Target, the plasmid stabilization system protein ParE from Rhodospirillales: MPPRYRLTDAAAADVERVLRHTAATFGPAQRDRYAALLERAAEALADNPRRPGALARPDLPGGLFSFRLDRVAGRRGAAAHVLYYRVLKTDEATVLIVRVLHEHMEPGLHVSGLMAEDAD

Starting binder, a nanobody (VHH): QLQLVESGGGLVQAGGSLRLSCTASGFSFAMGWFRQGPGKEREFVASINLRGTSTYYADSVKGRFTISRDNAKNTLYLQMNSLKSEDTAVYYCAANLGYPVLTLETASYWGKGTRVTVSS

The two are predicted to dock like this:
């Protein structure tokens, strides 16, 4: 059962925080929709890591790409988060999602320590 | 922080059916079931992703067991049909946030288990 993507511990914590905030602010139905949206985005990146909307981020350490969550939503602007990830060529995953950050956050401040976790 | 509580275990005759439930305190991408028979190592039974679009089964249960989840209730199910004495075990609910599929190595949260005994 090969996983096609995985989240780092940091990315998993990001998702927990996003979903908790979504439930508190917009209620459990919106949390559920947002969780499904995150899963769809992760699967889409695993299917095609360089799909339309995926941006190489040479301005960030570690060979990262970014992908806006609203690219898999049915409406432009329907989601405010960005997935940051690496493309892997391992038996266990194709894509490593390293952070899930709000679009207004500075990603350089949040990804700089993650190169040590990416052991090829 | 994610808490998992199993229920529905019991004594059942061979050929019978039983449905296990697991209530979670929050969301997880992948959830699944493991079991540990008398004198045996804990082993994988079944896994399901958040949306229910991907399911995986151990060969020993394929065609007899069905995993499902109801995200409105944060509840995972295992429908067990055509039970055999070899299915006697403590069944554990498991989850993690960072992988699309559960393995013994990727499971981060565990329930306390529910006992299933299949009599001849």
């Amino acid at each position: 059962m090969p996983p096609r993507y995985r989240l780092t511990d940091a990315a998993a914590a990001d998702v927990e925080r996003v979903l908790r905030h979504t439930a508190a602010t917009f209620g459990p139905a919106q949390r559920d929709r947002y969780a499904a949206l995150l899963e769809r985005a992760a699967e889409a990146l695993a299917d095609n890591p360089r799909r339309p909307g995926a941006l190489a981020r040479p301005d960030l350490p570690g060979g990262l790409f970014s992908f806006r969550l609203d690219r898999v939503a049915g409406r432009r602007g329907a989601a405010a988060h960005v997935l940051y990830y690496r493309v892997l060529k391992t038996d266990e995953a194709t894509v490593l999602i390293v952070r899930v950050l709000h679009e207004h956050m500075e990603p350089g401040l949040h990804v700089s320590g993650l190169m040590a976790e990416d052991a090829d | 922080q994610l808490q998992l509580v199993e229920s529905g275990g019991g004594l059942v005759q061979a050929g019978g059916s039983l449905r296990l439930s697991c209530t979670a305190s929050g969301f997880s991408f992948a959830m699944g079931w493991f079991r540990q028979g008398p004198g045996k190592e804990r082993e994988f039974v079944a896994s399901i992703n958040l949306r229910g679009t991907s399911t995986y089964y151990a060969d020993s249960v394929k065609g007899r067991f069905t995993i499902s989840r109801d995200n409105a209730k944060n509840t995972l199910y295992l429908q067990m049909n055509s039970l055999k004495s070899e299915d006697t075990a403590v069944y554990y609910c498991a989850a993690n946030l960072g992988y699309p599929v559960l393995t013994l190595e990727t499971a981060s949260y565990w329930g306390k288990g529910t006992r299933v005994t299949v009599s001849s």

The site on ParE combined an N-terminal strand (Arg4 to Leu7) with a helical surface bearing hydrophobic residues (Val15, Leu19, Ala35) and charged ones (Glu39, Arg40, Glu43). At the start, the binder's Phe27, Phe29, Leu97 and residues 49 to 51 met the helices, while its residues 98 to 100 lay along the strand.

All structures and binding outcomes here were computed, not measured. Numbering runs sequentially along each chain and follows no antibody scheme. Each mutant was compared with the parent sequence, meaning the best design up to that point.

## Mutant 1: Y99G

The outcome of Y99G was a predicted gain in binding, and the swap was carried forward. Binder Tyr99 had rested against target Arg6, whereas glycine only grazed target Tyr5. Binder Asn49 lost its hydrogen bond to target Glu39, but binder Tyr56 and Val101 both reached target Pro2. A smaller, more flexible residue may have let the loop settle better.

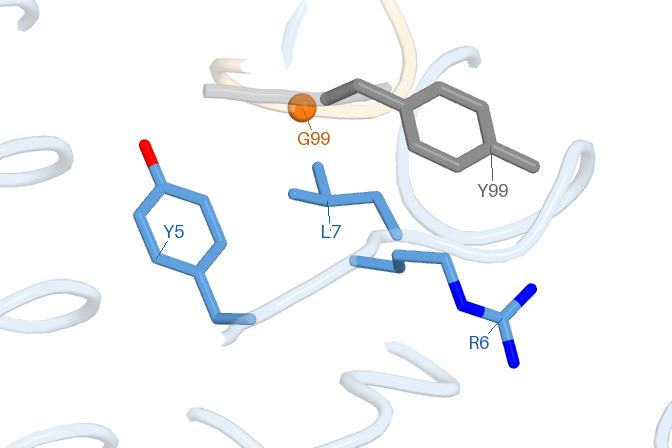
Y99G, with the old side chain in gray, the new residue in orange, and target Tyr5, Arg6 and Leu7 in blue. These views use one predicted model apiece and draw its polar contacts as dashes; the text counts only contacts that most of the models share.

## Mutant 2: F29L

F29L sharply lowered predicted affinity. In the parent sequence, Phe29 sat against target Val15, Leu38 and Glu39; with leucine, the binder could not be placed reliably. Leucine is also hydrophobic, so the ring's size or flat shape probably mattered.

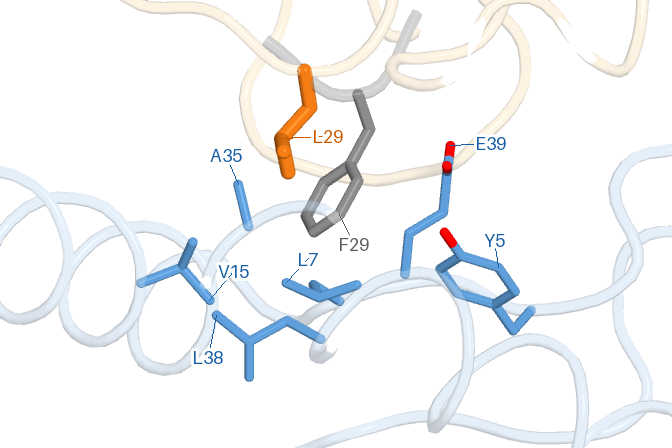
F29L beside target Val15, Leu38 and Glu39.

## Mutant 3: F29L/V101I

The modelled grip of F29L/V101I was far looser than that of the parent sequence. Binder Val101 had touched target Pro2, but no convincing complex remained. F29L alone had done similar damage, so the isoleucine's own effect was unclear.

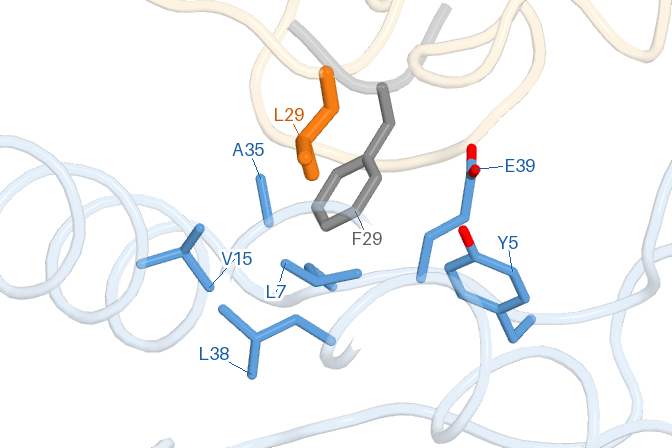
The F29L swap of this pair, near target Val15, Ala35 and Leu38.

## Mutant 4: Y56T

Y56T brought a predicted loss of binding. Binder Tyr56 had covered target Met1 and Pro2, while threonine, presumably too short, made no lasting contact. Binder Asn49 regained its hydrogen bond to target Glu39 without making up the difference.

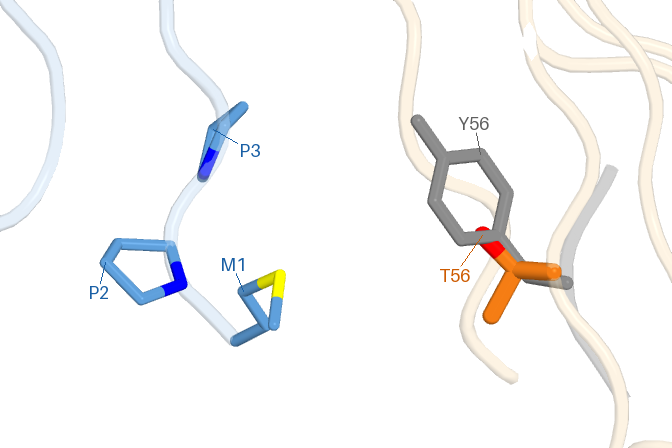
Y56T near target Met1, Pro2 and Pro3.

## Mutant 5: F27E/F29R

F27E/F29R cut computed affinity steeply, leaving the binder's position uncertain. Its Phe27 had lain on target Leu19 and Ala35, next to the patch under its Phe29. Burying charges on such a nonpolar surface is likely costly, though the two swaps' effects could not be separated.

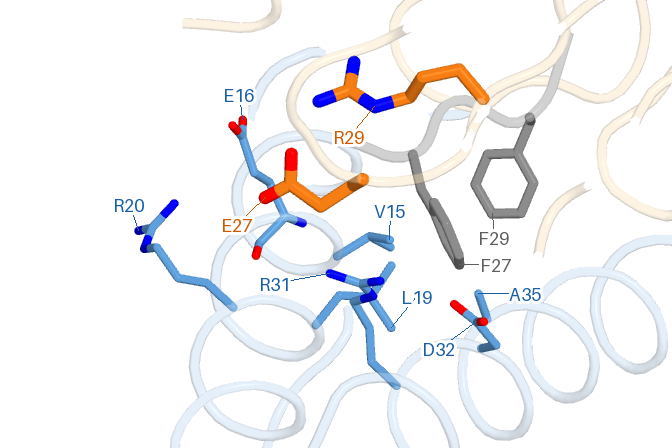
F27E/F29R laid onto the parent's pose, near target Val15, Leu19 and Ala35.

## Mutant 6: F29I/N49R

F29I/N49R was predicted to hold the target much more loosely, and it gave no dependable bound structure. Binder Phe29 lost its ring, and Asn49, which had hydrogen-bonded to target Glu43, became much longer. Arginine might seem suited to nearby glutamates, but any benefit was invisible in this pair.

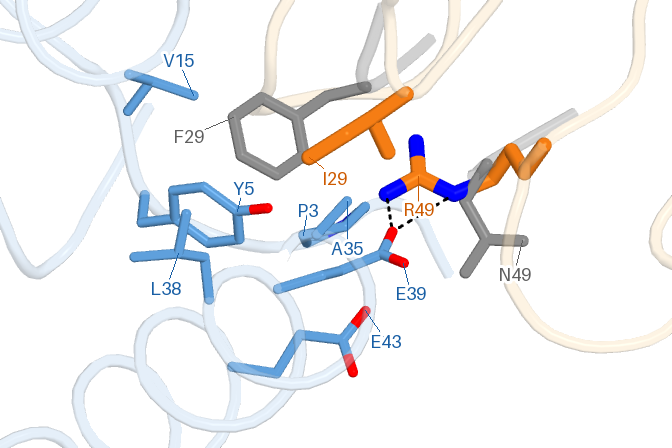
F29I/N49R with target Val15, Leu38, Glu39 and Glu43.

## Mutant 7: L50Q

The outcome of L50Q was a large loss of predicted binding. Binder Leu50 had nestled against target Ala35 and Glu39, with a backbone hydrogen bond to the latter. The mutant found no clear placement, perhaps because a polar amide suited that packing role poorly.

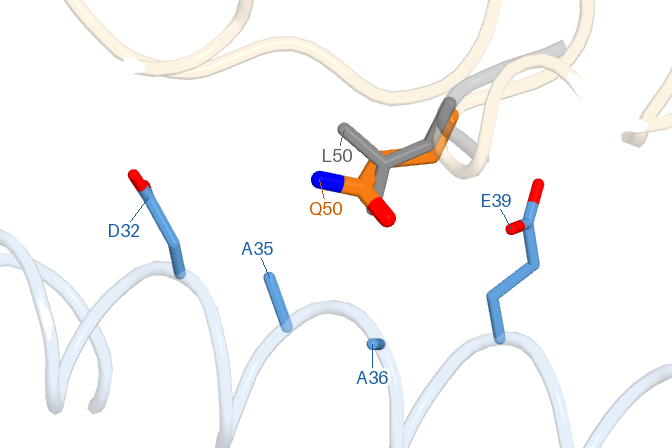
L50Q near target Ala35, Ala36 and Glu39.

## Mutant 8: G99P

G99P greatly lowered modelled affinity. Proline brushed target Tyr5 just as glycine had, but its neighbours suffered: binder Gly98 lost its backbone hydrogen bond with target Leu7, and binder Pro100 left target Pro3. Proline restricts the backbone, which supported the idea that this position needed flexibility.

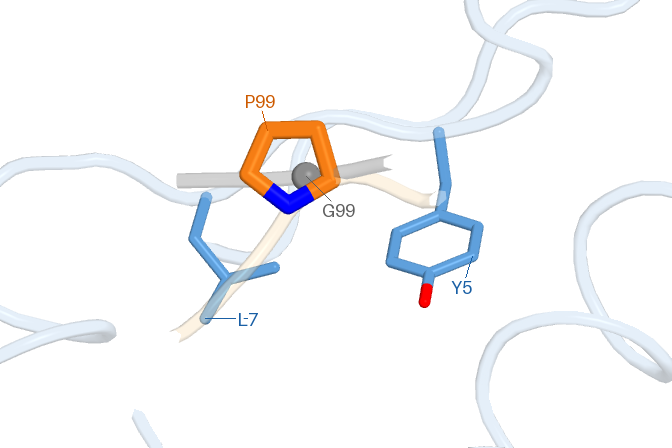
G99P beside target Tyr5 and Leu7.

## Mutant 9: A30V/L50W

The predicted grip of A30V/L50W was tighter, and both swaps entered the parent sequence. Binder Trp50 kept the backbone bond to target Glu39, spread across target Asp32, Ala35 and Ala36, and hydrogen-bonded to the Asp32 backbone. An indole offers both a broad face and an NH donor. Binder position 30 made no stable contact before or after, so tryptophan was the likelier contributor, although neither swap was tested alone.

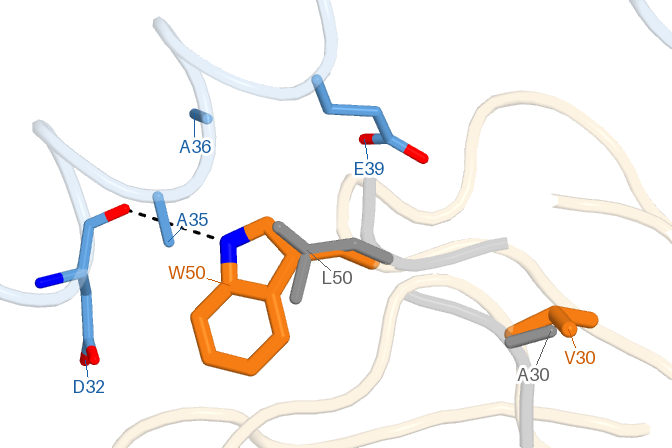
A30V/L50W with target Asp32, Ala35, Ala36 and Glu39.

## Mutant 10: R51W

R51W produced a large computed loss of binding, with no trustworthy complex. Binder Arg51 had formed salt bridges to target Glu39 and Glu43, despite lying near the target's positive Arg40. Bulky, neutral tryptophan could not supply that charge pairing, a likely reason for the loss.

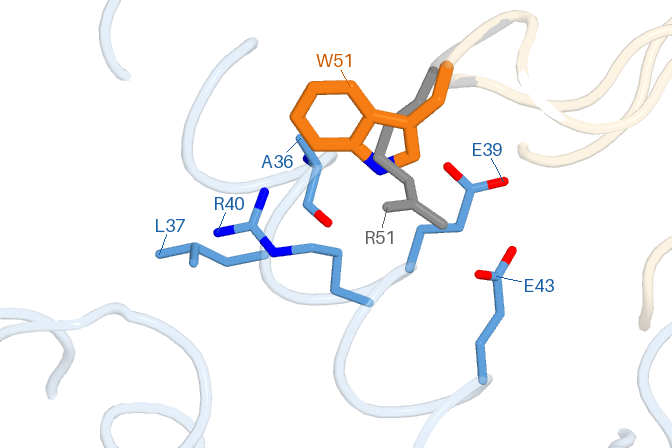
R51W laid onto the parent's pose, beside target Glu39, Arg40 and Glu43.

## Mutant 11: G98W

G98W strongly reduced predicted affinity. Binder Trp98 retained the backbone bond with target Leu7, touched target Leu7, Thr8 and Asp9, and hydrogen-bonded to that aspartate. Meanwhile, binder Trp50 lost its bond to target Asp32. The added bulk may have shifted the binder, but the contacts did not explain so large a drop.

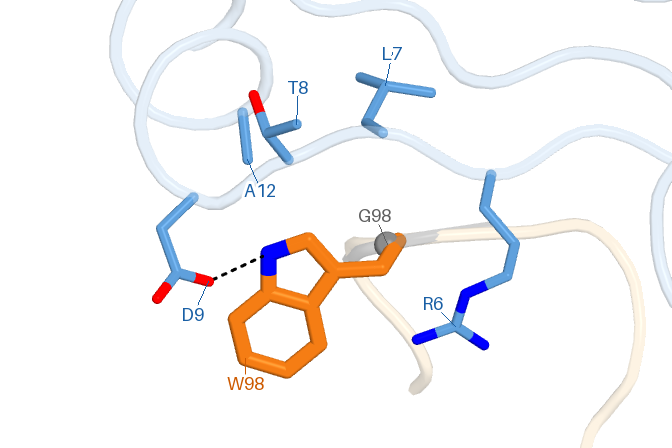
G98W alongside target Leu7, Thr8 and Asp9.

## Mutant 12: F27I/R51N

The expected grip of F27I/R51N was far looser, and its bound arrangement was unresolved. The binder gave up both the ring that had covered target Val15, Leu19 and Ala35 and the charge that had paired with target Glu39 and Glu43. Either loss could have been responsible.

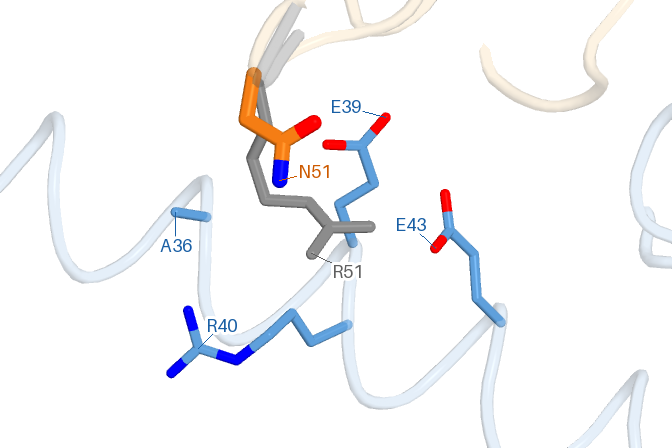
The R51N swap laid onto the parent's pose, near target Glu39 and Glu43.

## Mutant 13: R51H

The outcome of R51H was a large predicted loss of binding. Binder His51 still touched target Ala36 and hydrogen-bonded to target Glu39, but the salt bridges were gone. Histidine is shorter than arginine and mostly neutral, suggesting that hydrogen bonding could not replace reach and charge.

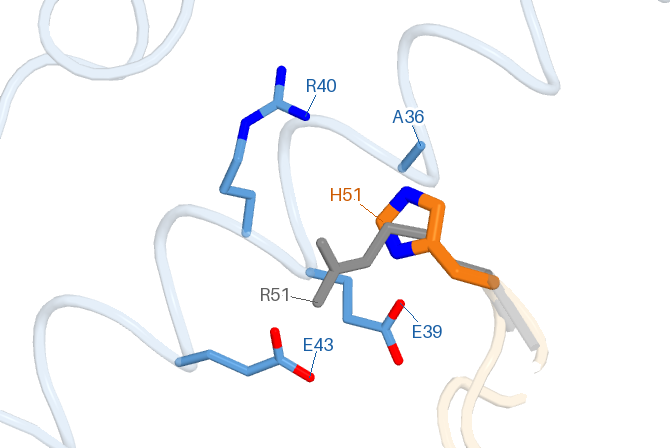
R51H with target Ala36, Glu39, Arg40 and Glu43.

## Mutant 14: S108D

S108D raised predicted affinity and was kept in the parent sequence. Binder Ser108 had lacked a steady partner, whereas aspartate formed a salt bridge with target Arg6, plausibly explaining the gain. The backbone bond with target Leu7 also moved from binder Gly98 to Leu97, and binder Trp50 reached target Arg31.

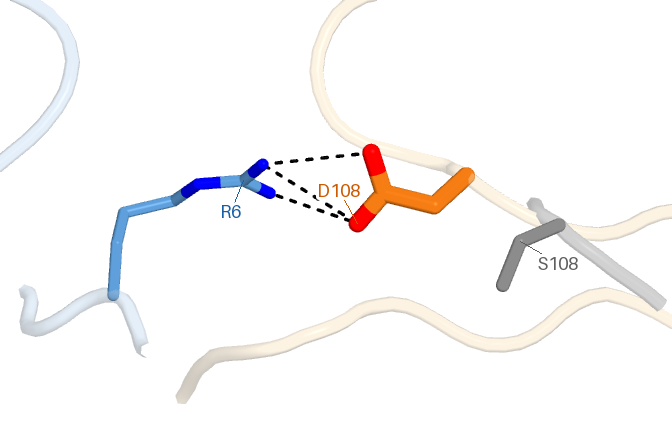
S108D beside target Arg6.

## Mutant 15: W50K/T106D

W50K/T106D had a much weaker modelled hold, with no reliable docking position. Lysine removed the binder's broad ring from the target helix around Asp32 and Ala35, echoing the polar swap L50Q. However, binder Thr106 had made a backbone hydrogen bond to target Arg6, so its replacement may also have hurt.

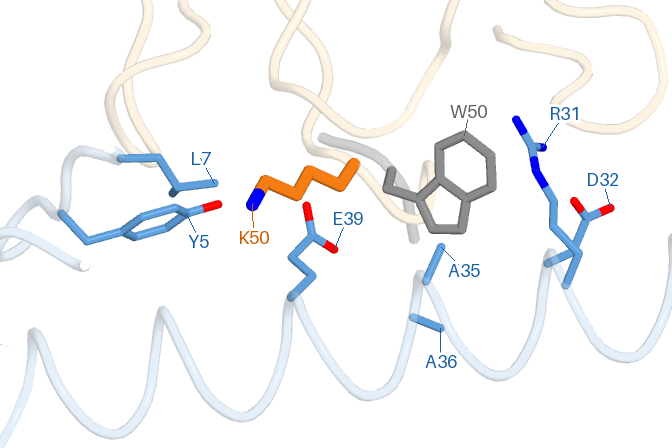
The W50K swap laid onto the parent's pose, near target Arg31, Asp32, Ala35 and Ala36.

## Mutant 16: F29H

F29H led to a large loss of computed binding, and no well-defined complex emerged. Binder Phe29 had by then been sitting among target Tyr5, Leu7, Leu38 and Glu39. Histidine kept a flat ring but was probably too small or too polar for these surroundings.

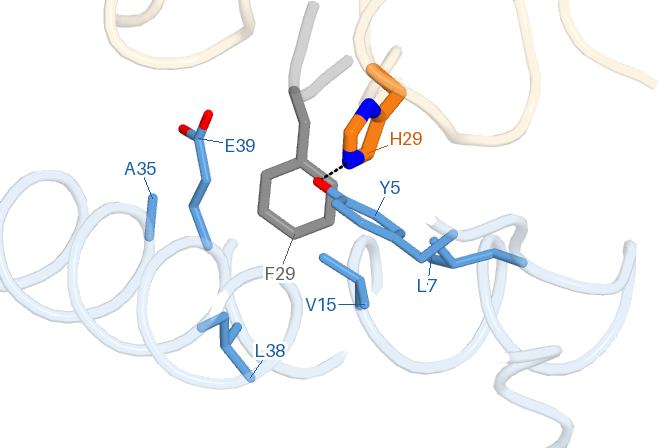
F29H among target Tyr5, Leu7, Leu38 and Glu39.

## Mutant 17: N49D/Y109T

N49D/Y109T lowered predicted affinity severely. Binder Asn49 had hydrogen-bonded to target Glu39 and Glu43, while aspartate engaged neither. Replacing an amide donor with a negative charge probably caused repulsion. Binder position 109 had no consistent target contact in either form, but an indirect effect could not be excluded.

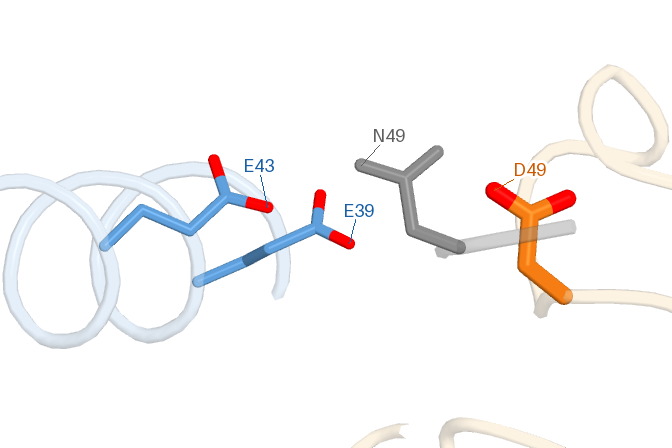
The N49D swap near target Glu39 and Glu43.

## The resulting design

The best design was mutant 14, carrying A30V/L50W/Y99G/S108D. It was predicted to bind far better than the starting nanobody, and its interface was modelled with confidence.

Final sequence: QLQLVESGGGLVQAGGSLRLSCTASGFSFVMGWFRQGPGKEREFVASINWRGTSTYYADSVKGRFTISRDNAKNTLYLQMNSLKSEDTAVYYCAANLGGPVLTLETADYWGKGTRVTVSS

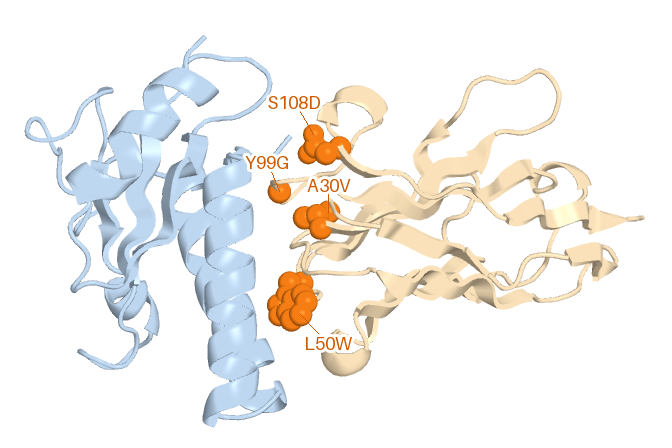
The final complex, with the target in pale blue, the binder in pale orange and the side chains that differ from the start as orange spheres.

## What this target wants

On the target's helices, the predictions favored large hydrophobic rings from the binder: phenylalanine at 29, tryptophan at 50 (introduced together with Val30), and probably phenylalanine at 27, which was only changed in pairs. Target Glu39 and Glu43 were best met by a long positive side chain, binder Arg51, and apparently a neutral hydrogen-bond donor, binder Asn49.

Along the target's strand, they favored small, flexible glycines at binder positions 98 and 99, in a loop that paired its backbone with target Tyr5 and Leu7. They also favored an acid at binder position 108 opposite target Arg6, and tyrosine over threonine at binder position 56.

The swaps to avoid, by these predictions, were smaller or polar residues at binder position 29, polar ones at 50, loss of the charge at 51, bulk at 98, proline at 99 and probably an acid at 49.